Side-chain swaps in a minibinder against a Rhizobium DUF982 protein

How does a helical binder cover exposed hydrophobic side chains while accommodating the charges around them? That was the problem posed by this site on a DUF982 domain-containing protein from an unclassified Rhizobium, where a loop phenylalanine and helical leucines lay among arginines and aspartates. Every structure and binding effect described here was computed, not measured.

Target sequence, possibly one domain of the protein: MTIEPSRPLVPQWAAPISVRIGNGHSELIHGPDEALYYFRHRWPLTDSLALDTARRRCLEARGFDIPCETAKDAVIAAAIEAKILA

Starting binder of 80 residues: SYERIKLIRRIERFLRFAEEVLEEAKDPEVKKKLEKLIKEVEDVLKEAEDPGSDLNEVKKQLYSLQEKFIPIYNEMMAND

The two are predicted to dock like this:
């Protein structure tokens, strides 16, 4: 029998997404809320369908009570297009 | 009653998220749209809290507001 961990304030993925932006170290994106921060402030590629799709899925997960794992594939696709998936 | 409580909590989560987005928004026109949307969400919340309200109708109203929220958020991203 496993002890259930404390529930986080916002949804998080079981395994985070690793990205590298610029010449720095890799960074972990743990869920839709963090992904939305990255899309607004850090993302190197704007005006793309993959990014628009990922943003919508993250909004659904963050604020519309949709399971957060459905957003993860969309964020990975956007990171690949932006050439930052690490 | 359990279904009503679940819907109320769902609306409250969306309201809180929309309020957080309003706090982050910089464009005055986006802020105005978010403030109007937030008032509409508050009205849907009040309706959900009415024990006599039709929960399916409240769900439809919530969905409509969530769909309106997305283009406002996208406008914020383009303008801010």

In the starting model, the binder presented helices 1 and 3. Its F14, Q66, F69 and I70 gathered around target F64, while its F17 and Y73 covered target L59. Binder R13, E20, E67 and D80 formed salt bridges with target D65, R62, R56 and R40, respectively. Each mutant was made from the best design so far and compared with it.

1. F69W, in binder helix 3, ranked far lower than the starting design. F69 had rested against target F64, and with tryptophan there the binder could not be placed reliably. The larger ring may not have fitted beside the target loop.

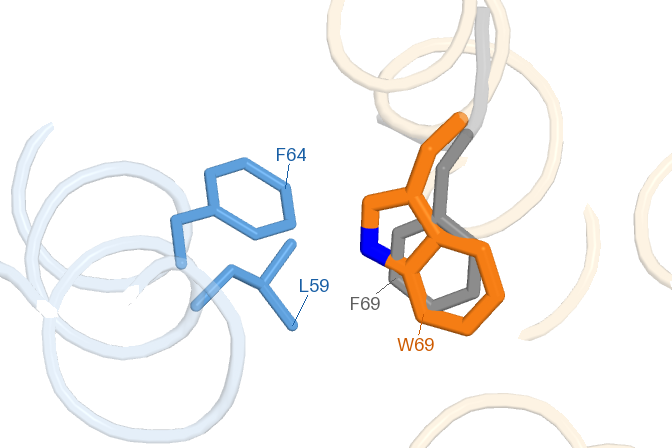
F69W overlaid on the earlier pose, with the old side chain gray, the new one orange, and target L59 and F64 blue. Only one of the repeated predictions is pictured each time, with dashes for its possible hydrogen bonds; the description keeps to bonds found in a majority of the models.

2. Q66E, in the same helix, was predicted to destabilize the complex greatly. The glutamine had lain against target F64, and the mutant had no well-defined binding mode. Glutamate is similar in shape but charged, which probably made it costly to shield from water beside an aromatic ring.

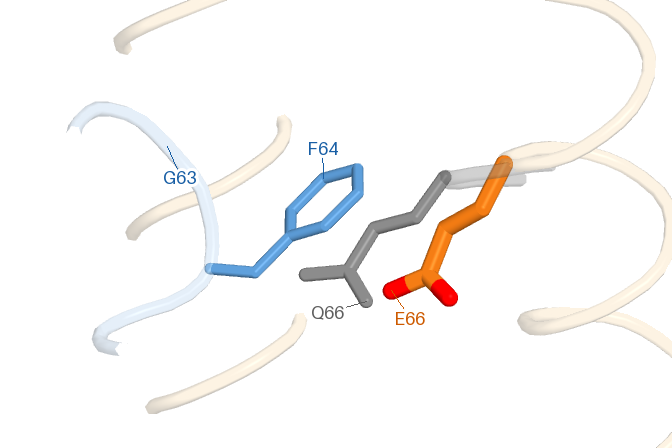
Q66E beside target G63 and F64.

3. With E20Y in helix 1 and I70F in helix 3, predicted affinity was lower. Binder E20 gave up its salt bridge to target R62, which the tyrosine only grazed. F70 kept the isoleucine's contacts with target R56 and F64 and added L59 and E60. The wider packing may not have repaid the lost charge pair, although the swaps were not separated.

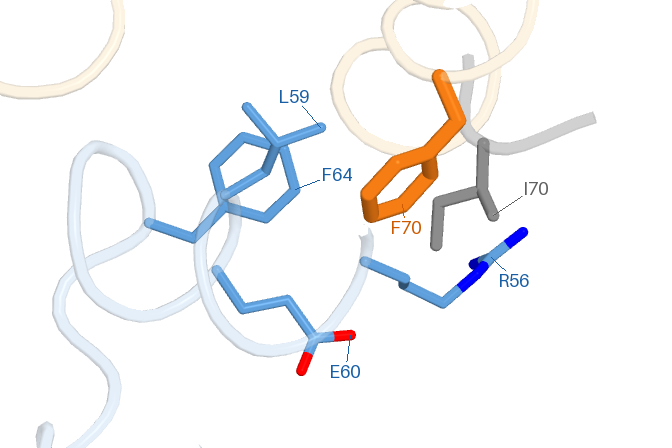
I70F among target R56, L59, E60 and F64.

4. The calculation favored the pairing of E24L in helix 1 with V58T in helix 3. Binder E24 had made a backbone hydrogen bond with target R40, whereas L24 made no lasting contact, and neither valine nor threonine at 58 engaged the target. The contacts did not explain the gain. Both swaps were carried forward in the best design so far.

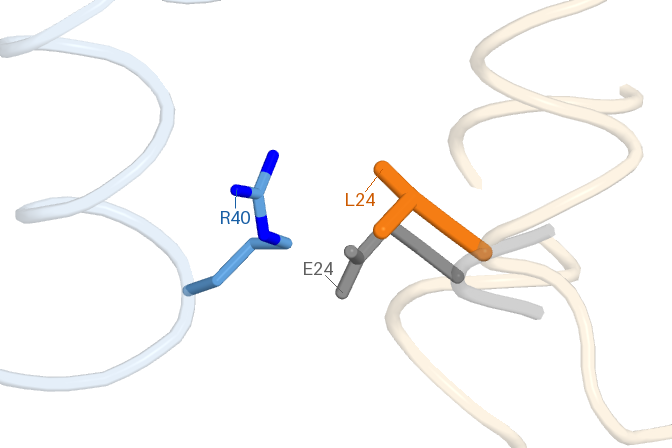
E24L near target R40.

5. The helix 1 mutant carrying R13F and F17Q was expected to be a much weaker binder. R13 had paired with target D65, and F17 had covered target L59, R62 and G63. The binder now sat differently, with F13 against target K83 and Q17 brushing the target's C-terminal end. Losing a salt bridge and an aromatic contact together probably undermined the original arrangement.

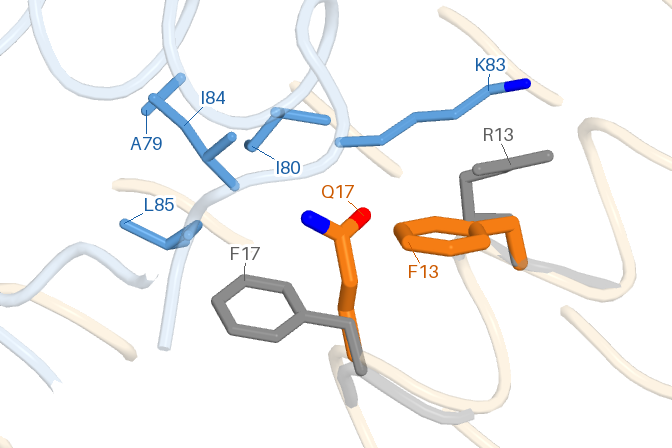
R13F and F17Q near target A79, I80, K83, I84 and L85, with the old binder overlaid on the new pose.

6. Predicted affinity was far lower after N74Q in helix 3. The asparagine had made only glancing contact with target R55, yet lengthening it by a methylene group left no dependable model of the complex. So light a contact did not account for so large an effect.

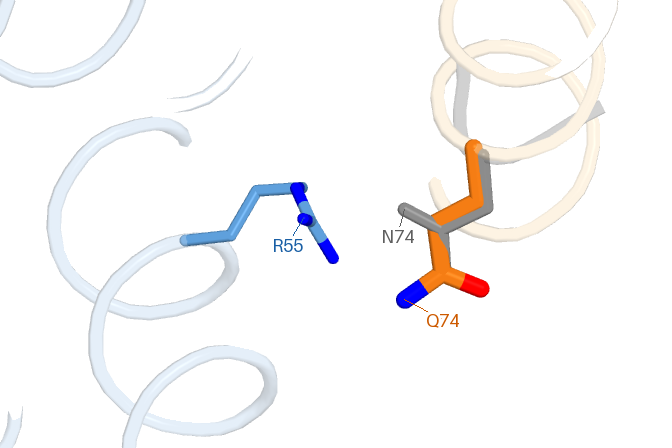
N74Q near target R55, overlaid on the earlier pose.

7. E67L, also in helix 3, was strongly disfavored by the calculation. The glutamate had formed a salt bridge with target R56, and the mutant's placement was uncertain. Leucine offers an arginine neither opposite charge nor side-chain hydrogen bonds, which suggested that this pairing helped hold the helix in position.

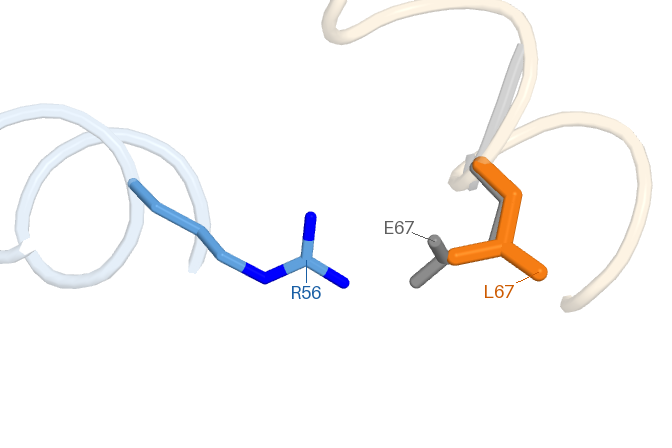
E67L beside target R56, overlaid on the earlier pose.

8. Combining R13D with I70F gave a mutant that ranked far lower. Binder R13 had bridged to target D65 and I70 had touched target R56 and F64, but no convincing complex emerged after the swaps. Repulsion between the new aspartate and target D65 was a plausible cause, though the bulkier F70 may have contributed.

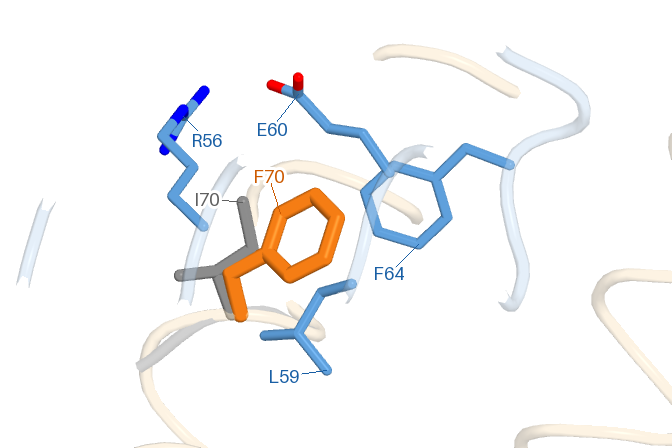
I70F overlaid on the earlier pose, with target R56, L59, E60 and F64.

9. Together, E67D and N74S were predicted to destabilize the complex severely. Both shortened helix 3 side chains: D67 lost the salt bridge to target R56, and S74 lost the light touch on target R55. Read alongside E67L, this suggested that position 67 needed reach as well as charge, but N74S could equally have been responsible.

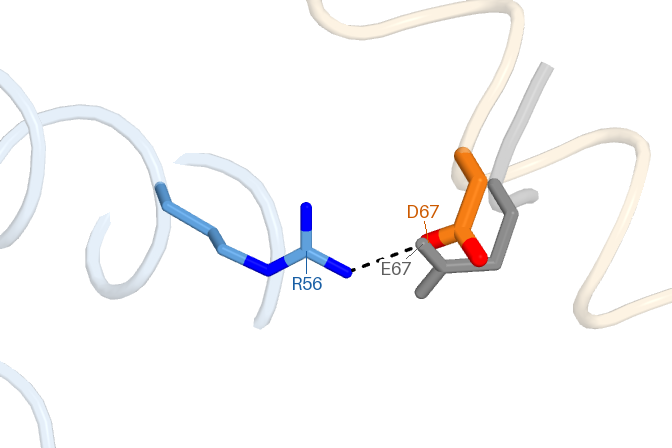
E67D near target R56.

10. A much weaker binder was expected from F14N in helix 1 with Y73M in helix 3. F14 had leaned on target F64, while Y73 had spanned target L36, R55 and L59 and hydrogen-bonded to R40. The mutant could not be positioned with confidence, perhaps because both helices had lost a broad aromatic surface.

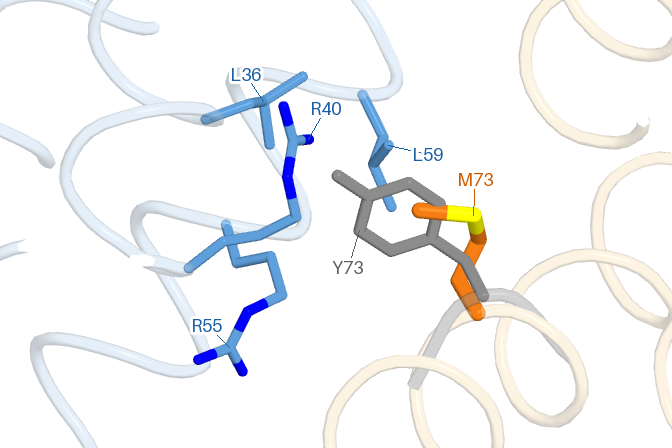
Y73M overlaid on the earlier pose, with target L36, R40, R55 and L59.

11. The calculation heavily disfavored R10V in helix 1 combined with Q66Y. In the best design so far, R10 lay against target D65 and formed a salt bridge with it, while Q66 met target F64. No reliable binding mode remained. Valine could not supply the charge pair, and tyrosine may have crowded the target loop.

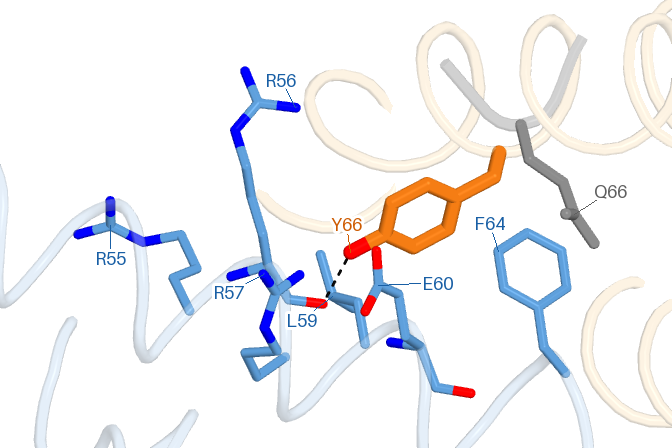
Q66Y with target R55, R56, R57, L59, E60 and F64.

12. Q66V alone gave far lower predicted affinity. It replaced the glutamine next to target F64 with a short, branched side chain, and the binder's position became unclear. With glutamate and tyrosine also appearing in disfavored mutants, the position seemed to suit a neutral, flexible side chain of glutamine's length.

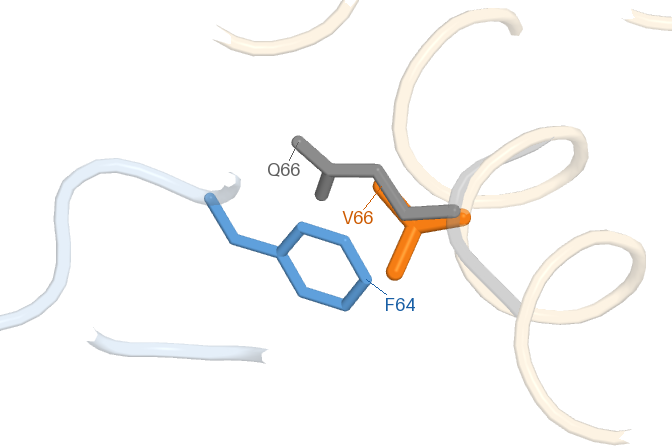
Q66V beside target F64, overlaid on the earlier pose.

13. The double swap F14Y and F69W ranked far below the best design so far. Both binder phenylalanines had contacted target F64, and enlarging them left the complex poorly defined. F69W had already been strongly disfavored alone, so little could be concluded about F14Y.

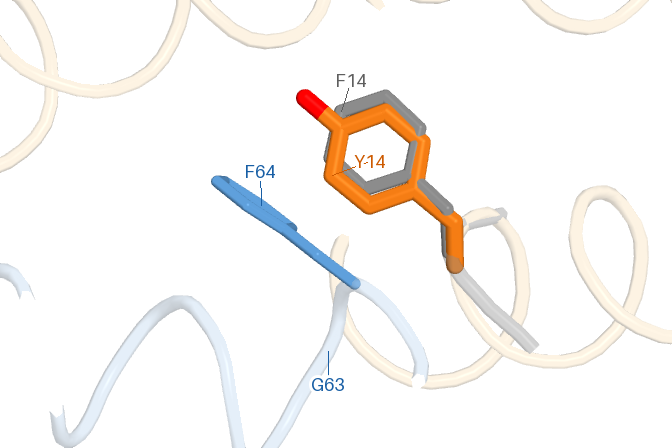
F14Y near target G63 and F64, overlaid on the earlier pose.

14. E75L, in helix 3, was predicted to stabilize the complex. Neither side chain made steady contact with the target, so the interface offered no direct explanation. Leucine suits helices, and the effect may have arisen within the binder. This mutant became the best design so far, retaining E24L and V58T.

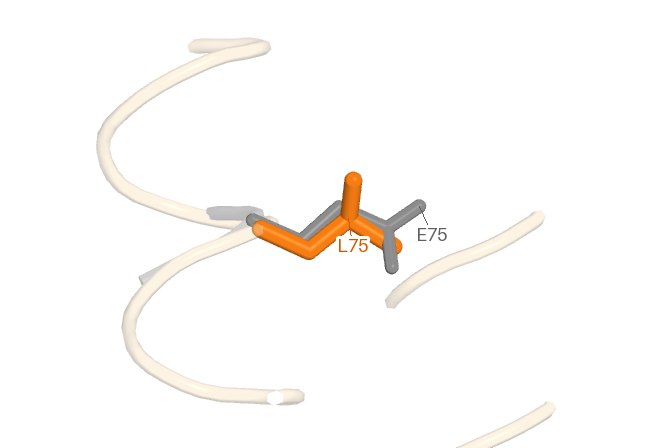
E75L, with no target residue close enough to be drawn.

15. With L24Y in helix 1 and M77V in helix 3, predicted affinity was higher. L24 had by then only skimmed target R40, whereas Y24 lay against it and formed a hydrogen bond. M77 had contacted that same arginine, and V77 met target R55 instead. Tyrosine's ring and hydroxyl suit an arginine, and the smaller valine may have made room, but neither swap was tested alone. Both were kept, although binder E20 now lay near the like-charged target D33.

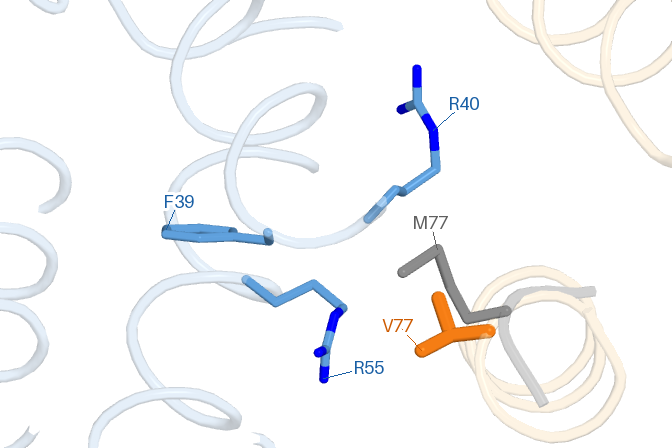
M77V with target F39, R40 and R55.

16. F14L with E67R was expected to make a far weaker binder. L14 lost target F64 and only brushed G63, while R67 made no stable contact in place of the salt bridge to target R56. The binder shifted, taking its I70 off target R56 and bringing its R13 near the like-charged target R62. The missing ring and the reversed charge could each have driven the movement.

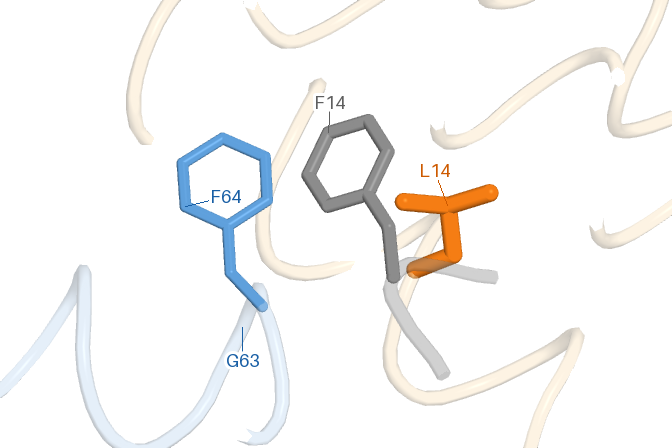
F14L near target G63 and F64.

17. The mutant bearing F14H and Q66D ranked much lower. Both positions had contacted target F64, but the binder now adopted another orientation, with both against target L49 and D66 hydrogen-bonded to target T53. The more polar pair probably made a poor surround for the target's phenylalanine.

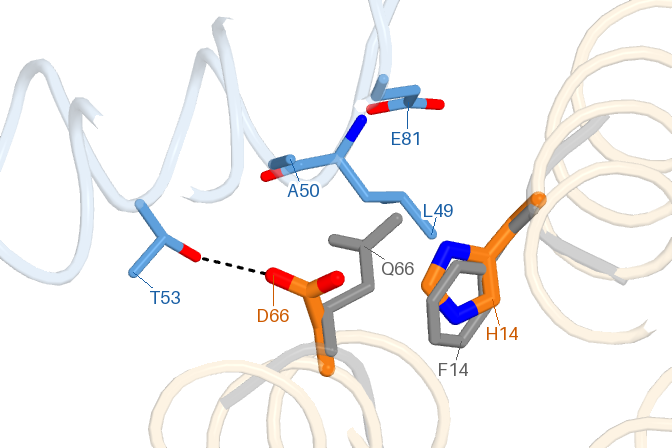
F14H and Q66D near target L49, A50, T53 and E81, with the old binder overlaid on the new pose.

The best design overall was mutant 15, which differed from the start by E24Y, V58T, E75L and M77V. It ranked far higher than the starting design, and its interface was predicted with confidence.

Final sequence: SYERIKLIRRIERFLRFAEEVLEYAKDPEVKKKLEKLIKEVEDVLKEAEDPGSDLNETKKQLYSLQEKFIPIYNLMVAND

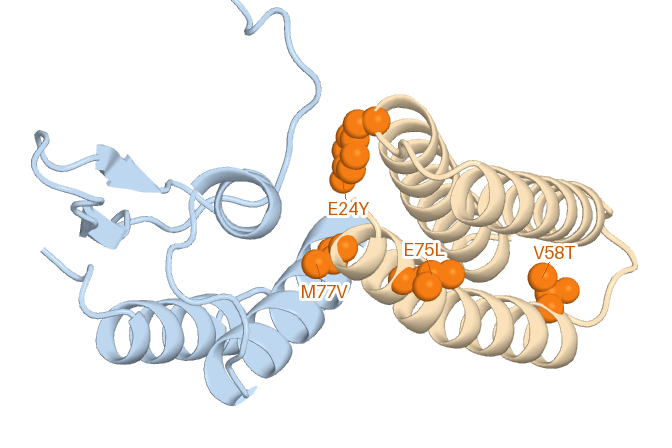
The final complex, with the target pale blue, the binder pale orange, and side chains that differ from the start as orange spheres.

The predictions favored a binder that surrounded target F64 with aromatic F14 and F69, neutral Q66 and aliphatic I70, and covered target L59 with the rings of F17 and Y73. Around that core they favored complementary charges: binder R10 and R13 by target D65, binder E20 at target R62, and a full-length glutamate at binder position 67 for target R56. At the edge, binder Y24 and Y73 hydrogen-bonded to target R40, while binder V77 met target R55. The changes to avoid, judging partly from paired swaps, were resizing or adding charge to the side chains around target F64, removing interface rings, breaking those salt bridges, and replacing binder N74. The predicted gains came from the rim and from positions outside the interface, with the core left intact.